Scientist: An arginine on one strand of the target, a PilZ domain-containing protein from Piscirickettsiaceae, offers a minibinder both a charge to pair with and a long side chain to lean on.

The target is MIQPTFDIDKRNAERVSTERPITVQSNQSTITAKMIDLSLVGIGVLSEKPILEGNEIQITFSLPNINNKELVLCGIATRTAHVQHQYLIGIQFKDLSNYIQSVINDFIHSHQRYQ

The starting binder is MSEAFSFFKRAIFSNGGESITIEEFLDLLASAVQNGNFSEEELYEIFEAAKEFFALDEDEFQFFYNFIRIVLRSRQ

Predicted structure:
């Protein structure tokens, strides 16, 4: 159980706005969608198709700080809103490795430096 | 108070006496943003009021606010 990441308060995890393609896989489907933000605890996703809340899902995306190599992560869809004929989906990461946490943290801090 | 607050008040009363949902509010706001009526600063003010009205925690606030920022950046 390693859900507290670099701090113990998920309420304060900073989300950075970023747009990049992602692939989301659940038991029965694969969808291509757009990441709209990223934090150490999860991602925001904008999709034309719904994702069932509560199911384990696999998320695939790349980040520039690791030469655009693909990351494959597990998460759970924890919230969904239907807005403008699209689905805004919040995904909480599950069981991130220390390596992946480090990569995401590095990306977040790099993004803030260029702001 | 500002035009941001005026928009917020009009939005929350748009359902003819029924409470507006966060989804309905986001629809109205996204449409208004697509018309180019608000600065990013005004959008933040609207969302601070929405945070209180819908009792959003900080994560929910950032989640929904970042959606609106995407709409603003993709405006045509």
């Amino acid at each position: 159980m390693i859900q507290p990441t670099f701090d113990i308060d998920k309420r304060n995890a900073e989300r950075v706005s970023t747009e990049r393609p992602i692939t989301v896989q659940s038991n029965q489907s694969t969808i291509t969608a757009k990441m709209i933000d990223l934090s150490l605890v999860g991602i925001g996703v904008l999709s034309e198709k719904p994702i069932l809340e509560g199911n384990e899902i696999q998320i695939t995306f790349s980040l520039p700080n690791i030469n655009n190599k693909e990351l494959v992560l597990c998460g759970i869809a924890t919230r969904t809103a239907h807005v403008q004929h699209q689905y805004l989906i919040g995904i909480q990461f599950k069981d991130l490795s220390n390596y992946i946490q480090s990569v995401i943290n590095d990306f977040i801090h790099s993004h803030q430096r260029y702001q | 108070m500002s035009e941001a607050f005026s928009f917020f008040k009009r939005a929350i009363f748009s359902n003819g006496g029924e409470s507006i949902t966060i989804e309905e509010f986001l629809d109205l706001l996204a449409s208004a943003v697509q018309n180019g009526n608000f600065s990013e600063e005004e959008l933040y003010e609207i969302f601070e009021a929405a945070k209180e009205f819908f009792a959003l925690d900080e994560d929910e606030f950032q989640f929904f606010y970042n959606f609106i920022r995407i709409v603003l950046r993709s405006r045509q």

Colleague: Every structure and outcome here is a computed prediction, with no measurement behind it. Mutations are always in the binder, which meets the target through helices 2 and 4.

Scientist: Binder E23 touches target A81 and hydrogen-bonds to the H82 backbone. Would E23L strengthen binding?

Colleague: No, it is predicted to weaken, with no reliable pose. Leucine's side chain cannot make that hydrogen bond, which may be why.

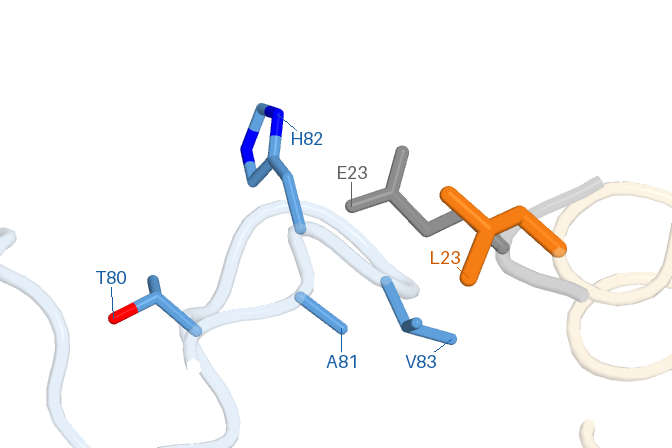
E23L, old side chain gray and new orange, with target A81 and H82 in blue. Here and below, any dashes link polar atoms that lie close in one sampled model; a bond that most other predictions lack is treated as absent in the text.

Scientist: Binder A30 touches target Q84, D59 pairs with R15 and R79, F64 meets L88, and I70 meets E19 and I36. Does A30S/D59R/F64Y/I70V diminish binding?

Colleague: Yes, in the prediction, and placement is uncertain. An arginine facing two target arginines may be repelled.

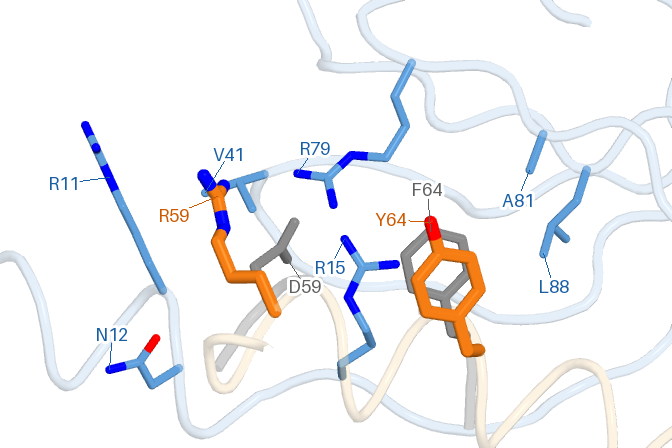
D59R and F64Y with target R15, R79 and L88.

Scientist: E23D/D27S/F63Y/F64L includes D27, bonded to target Q84, and F63, nestled among R15, G44, R79 and L88 to G90. Weaker or stronger?

Colleague: Much weaker, as modelled. No clear pose emerges, and either helix could be responsible.

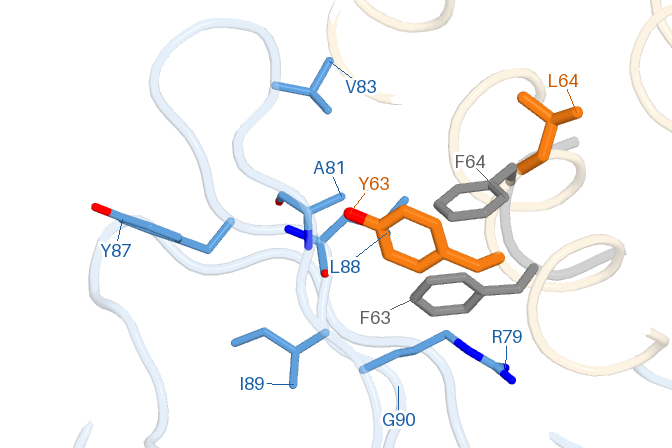
F63Y and F64L laid onto the earlier pose, with target R79 and L88.

Scientist: Binder S31, Q62 and N66 hydrogen-bond to target Q84, the R15 backbone and D37 respectively, while E60 grazes R79. What would you expect from S31K/E60Q/Q62M/N66G?

Colleague: Expect much weaker binding. The pose is unresolved, but lost hydrogen bonds and a helix-loosening glycine are plausible causes.

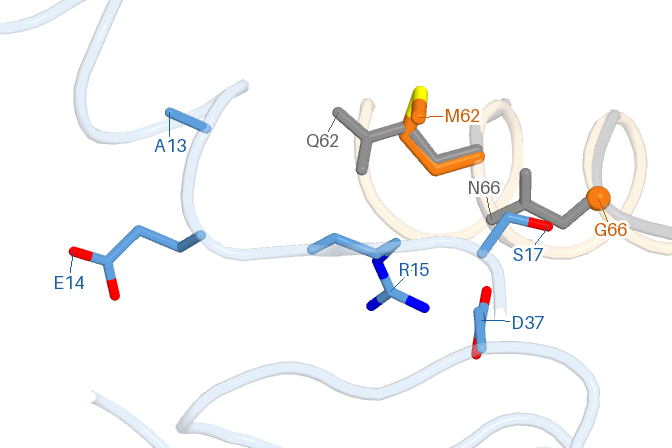
Q62M and N66G with target R15 and D37.

Scientist: Binder I70 rests against target E19 and I36. Would I70Y make binding stronger?

Colleague: Yes, far stronger by prediction. Tyrosine keeps those partners, reaches target L46 and hydrogen-bonds to K34. Its ring and polar tip seem suited to this partly greasy, partly charged patch. Binder R69 also gains a bond to target S17, while D27 stops packing against V83. This becomes the best design so far, and the base for further mutations.

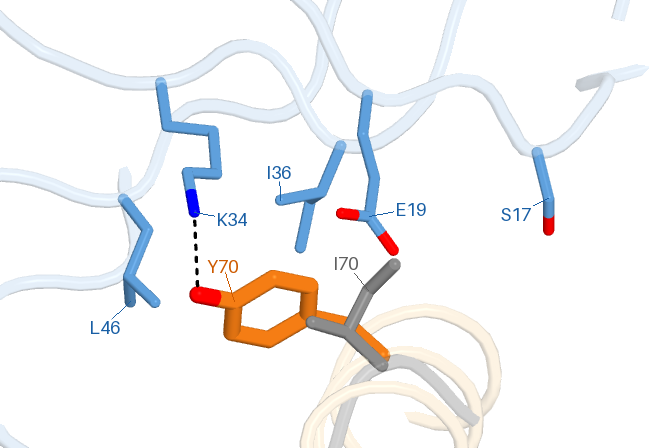
I70Y with target E19, K34, I36 and L46.

Scientist: Binder Q34 now bonds to target Q84, and E60 pairs with R79. Is binding diminished by E23F/Q34N/E60D/Q62F?

Colleague: Yes, predicted binding falls sharply, with no settled pose. Phenylalanines cannot replace the bonds from E23 and Q62 to the target backbone, a likely cost.

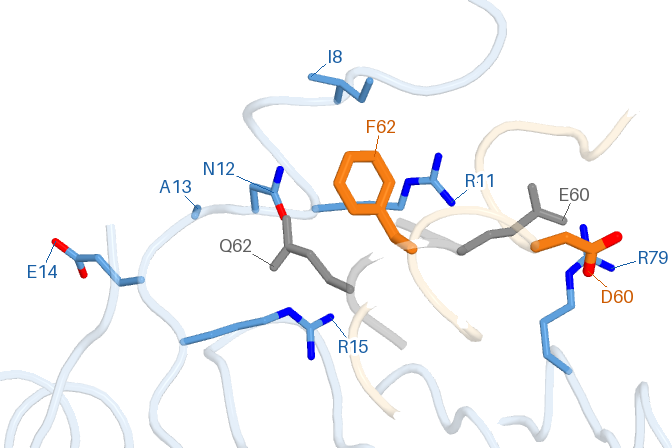
Q62F and E60D with target R15 and R79.

Scientist: Binder A30 sits against target Q84. Weaker or stronger with A30K?

Colleague: Weaker, as computed. Lysine bonds to target Q84 and Q86, but binder D27 loses a bond to Q84, apparently a poor exchange.

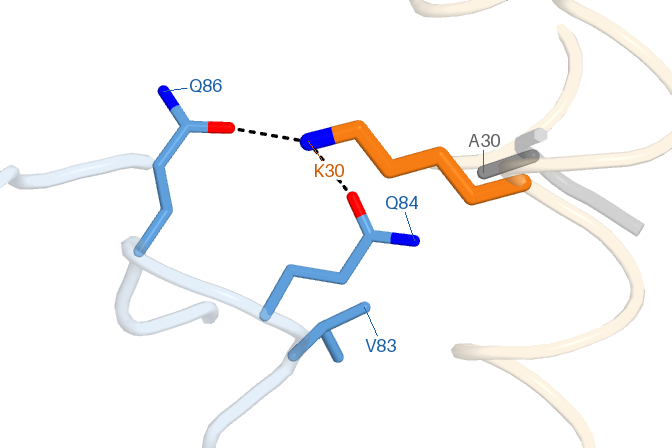
A30K with target Q84 and Q86.

Scientist: Binder F67 lies on target I36, L46, V83 and L88. What should F67Q do?

Colleague: Expect far weaker binding, and no dependable pose. A polar amide probably covers this hydrophobic patch badly.

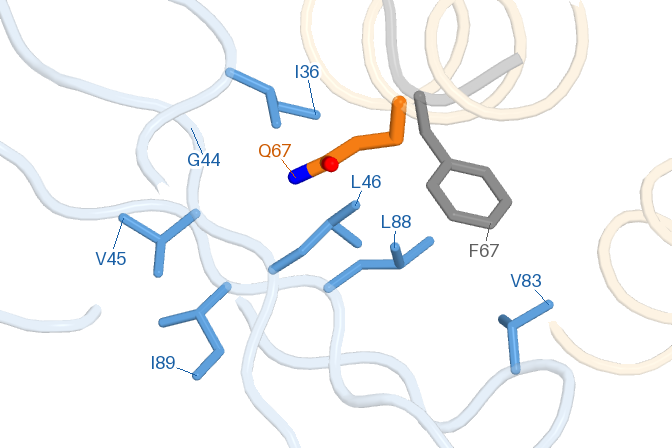
F67Q with target I36, L46, V83 and L88.

Scientist: Binder N66 bonds to target S17 and D37, and R73 pairs with E19. Would A30S/N66D/Y70N/R73K strengthen binding?

Colleague: No, modelled binding weakens greatly. D66 puts a negative charge beside target D37, N70 bonds to E19 but leaves K34 and L46, and K73 loses the salt bridge. Each could contribute.

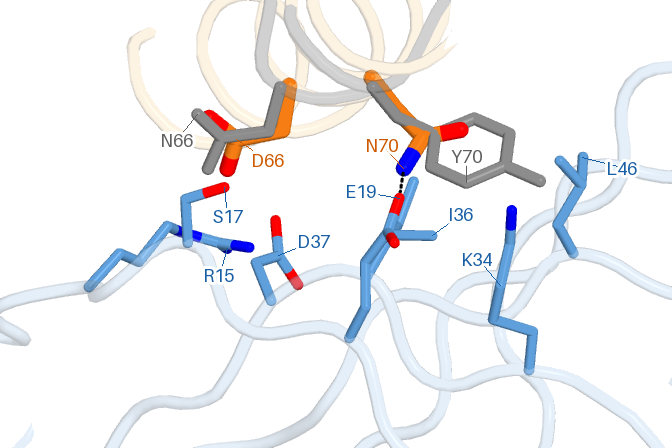
Y70N and N66D with target E19, I36 and D37.

Scientist: E23M/L26I/E60K/F63L includes L26, which touches target V83, and E60, the partner of R79. Is binding diminished?

Colleague: Yes, severely in the prediction, leaving the pose uncertain. Lysine may repel target R79, and branched leucine may fit poorly where F63 sits.

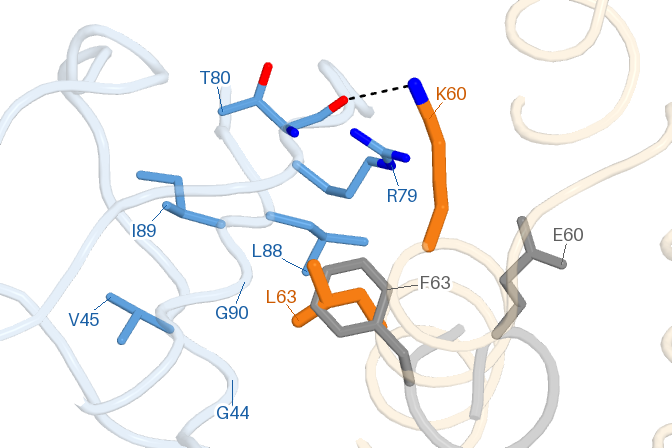
F63L and E60K with target R79 and L88.

Scientist: Weaker or stronger with F63V alone, replacing the ring among target R15, R79 and L88 to G90?

Colleague: Much weaker, computationally, with no convincing placement. Valine is probably too short to fill that pocket, and it suits helices poorly.

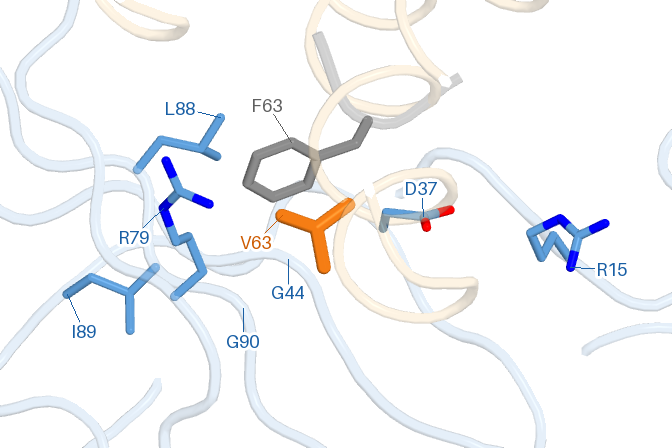
F63V with target R15, R79 and G90.

Scientist: What about Q34Y/E60F/F63V/R69I, which alters the same pocket residue along with polar links to target Q84, R79 and S17?

Colleague: Expect much weaker binding, again without a clear pose. F63V may suffice to explain it, so this says little about the others.

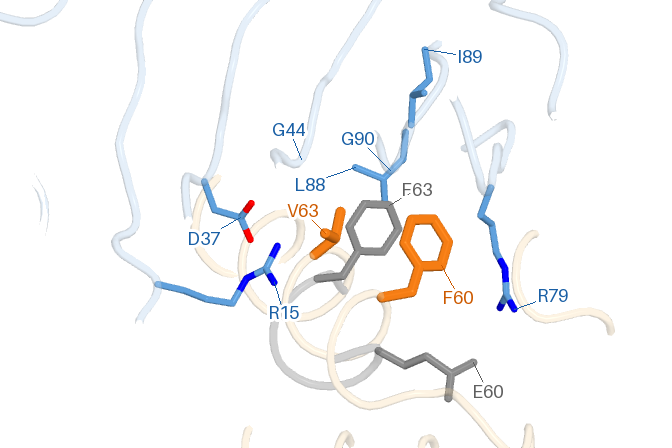
F63V and E60F with target R15 and R79.

Scientist: Binder E23 bonds to target H82, D27 to Q84 and Y70 to K34, while S31 skims Q84. Would E23Q/D27N/S31R/Y70F bind more strongly?

Colleague: No, it is predicted to be far weaker. F70 keeps the packing but loses the bond to target K34, and N27 rearranges the bonding around Q84. The hydroxyl may matter, though this design does not isolate it.

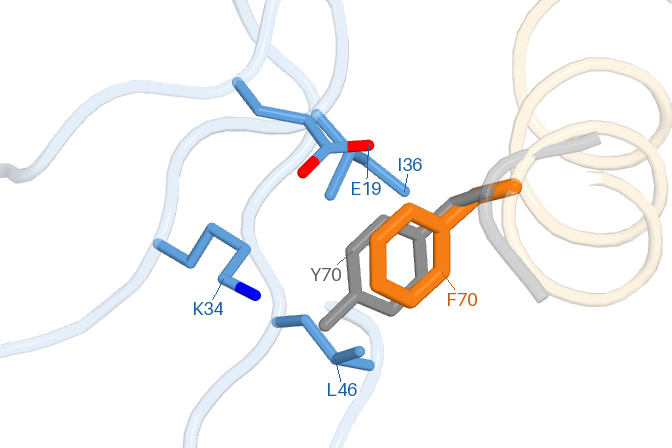
Y70F with target E19, K34, I36 and L46.

Scientist: E23A/A30K/F67Y/R69Q changes residues facing target H82, Q84, the hydrophobic patch and S17. Is binding diminished?

Colleague: Yes, as modelled. Y67 keeps the ring's partners, but the bonds to target H82 and S17 disappear. Those losses may contribute, as may A30K, which is unfavorable alone.

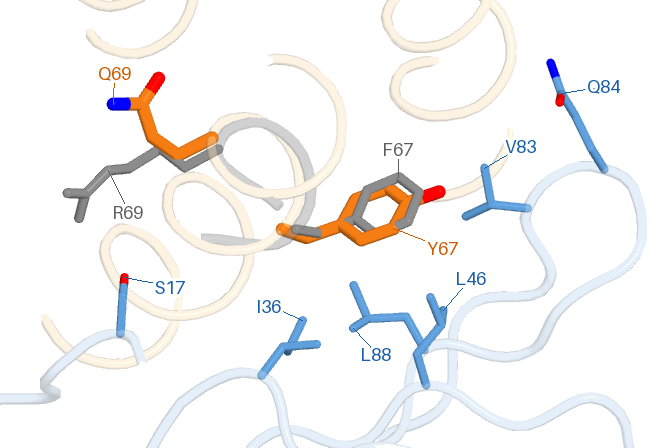
F67Y and R69Q with target S17, L46 and L88.

Scientist: Weaker or stronger with E23W/D27N/A30F/R73A, at the contacts with target H82, Q84 and E19?

Colleague: Far weaker by prediction, with no trustworthy pose. Large rings may crowd helix 2 against the target, and alanine cannot form the salt bridge to E19.

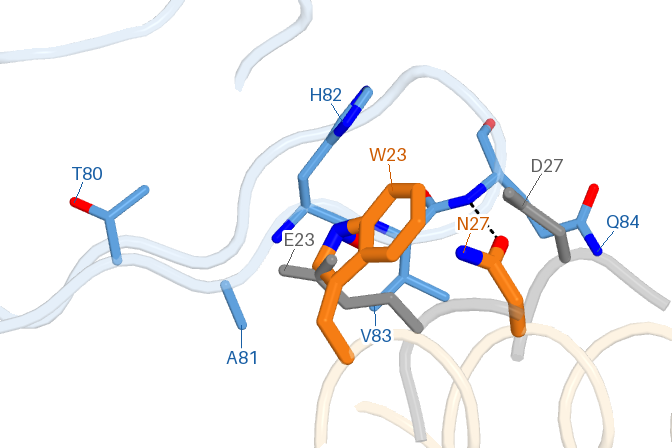
E23W and D27N with target H82 and Q84.

Scientist: What would you expect from E23A/F63W/R69E/R73N, changing the partners of target H82, the pocket, S17 and E19?

Colleague: Expect weaker binding. Tryptophan retains the pocket contacts and adds target G44, so the cost may lie in the lost polar links to H82, S17 and E19.

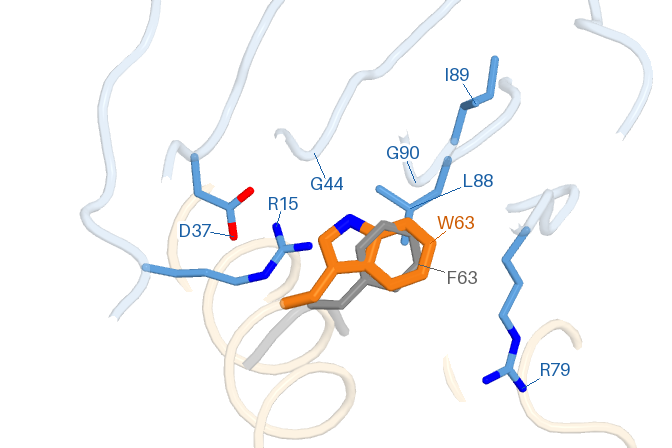
F63W with target R15, G44 and R79.

Scientist: Would A30Y/F63W/Y70W/R73Y strengthen binding? Those positions meet target Q84, the pocket, K34 and E19.

Colleague: No, computed binding drops steeply. W63 stays in the pocket, and W70 bonds to target E19 in place of K34. The E19 salt bridge and a bond from binder D27 to Q84 also go. Extra bulk apparently does not compensate.

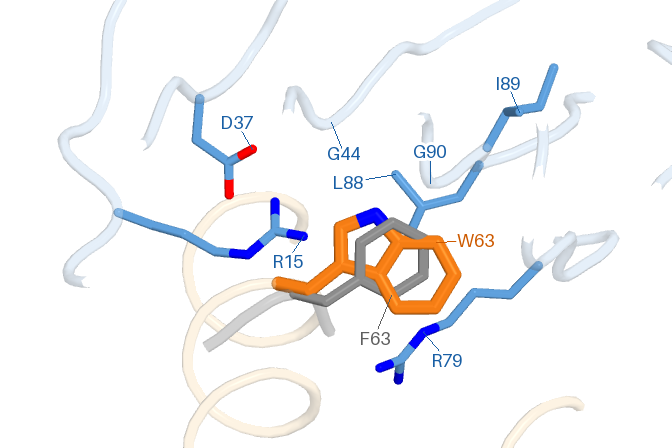
F63W with target R79, L88 and G90.

Scientist: Binder E23 touches target A81 and V83 besides bonding to H82. Does E23Y diminish binding?

Colleague: Yes, in the prediction. Of those partners, tyrosine keeps only A81. Binder Q62 gains a bond to the target A13 backbone, but L26 loses V83 and E60 its salt bridge to R79, suggesting that the ring shifts the binder.

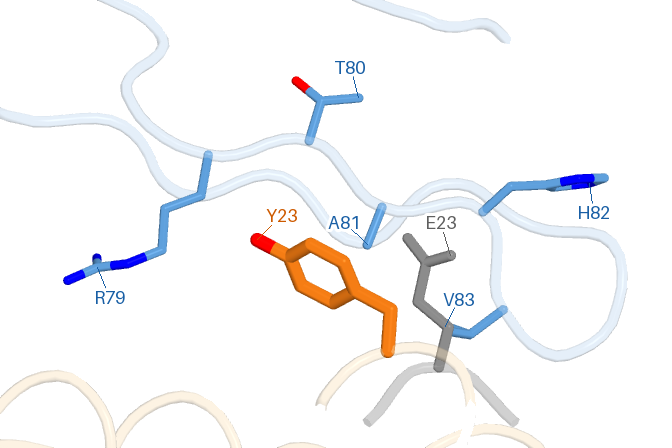
E23Y with target A81, H82 and V83.

Scientist: E23D/F63M/L72K/S74Q changes the partner of target H82, the pocket residue, and two positions without lasting target contact. Weaker or stronger?

Colleague: Stronger, as predicted, making this the best design so far. D23 keeps the backbone bond, M63 holds the pocket and adds target G44, Q74 bonds to E19, and K72 makes no steady contact. Binder F64 gains target R79 and A81, although D59 loses R79 and R69 loses its bond to S17. Flexible methionine and the new bond may help, but no single mutation can be credited.

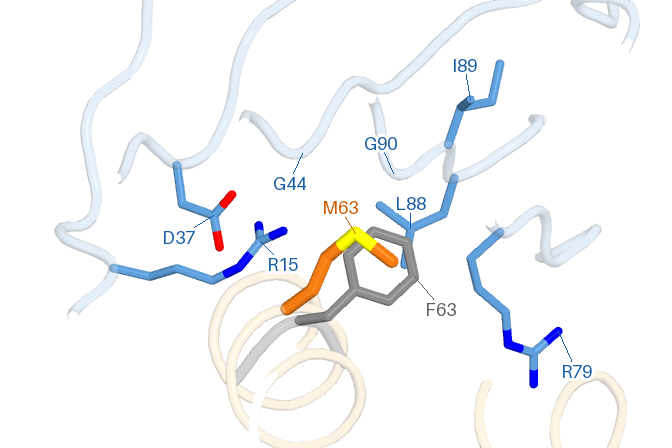
F63M with target R15, G44, R79 and L88.

Scientist: Which design is best overall?

Colleague: The one carrying E23D/F63M/I70Y/L72K/S74Q, with a confidently modelled interface and far stronger predicted binding than the start.

Its sequence is MSEAFSFFKRAIFSNGGESITIDEFLDLLASAVQNGNFSEEELYEIFEAAKEFFALDEDEFQMFYNFIRYVKRQRQ

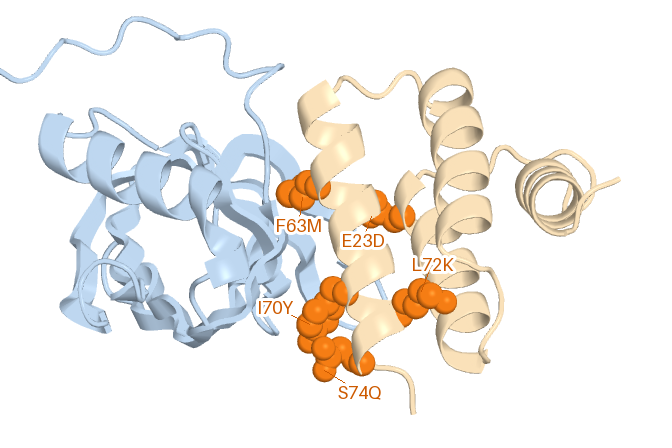
The final complex, target pale blue and binder pale orange, with side chains that differ from the start as orange spheres.

Scientist: What does this target want from a binder?

Colleague: The predictions favor a hydrophobic center on helix 4, ringed by polar contacts. Single mutations give the clearest support to F67 over target I36, L46, V83 and L88, and to Y70 reaching K34. Binder position 63 suits methionine or phenylalanine between target R15 and R79.

With less certainty, they favor acids at binder 59 and 60 facing those arginines, neutral N66 beside target D37, and R73 and Q74 facing E19. On helix 2, they favor aspartate or glutamate at 23 bonding to the target H82 backbone, with D27 and a small A30 against Q84.

They argue against valine at 63, glutamine at 67, leucine or tyrosine at 23 and lysine at 30, and probably against placing like charges beside target R15, R79 or D37.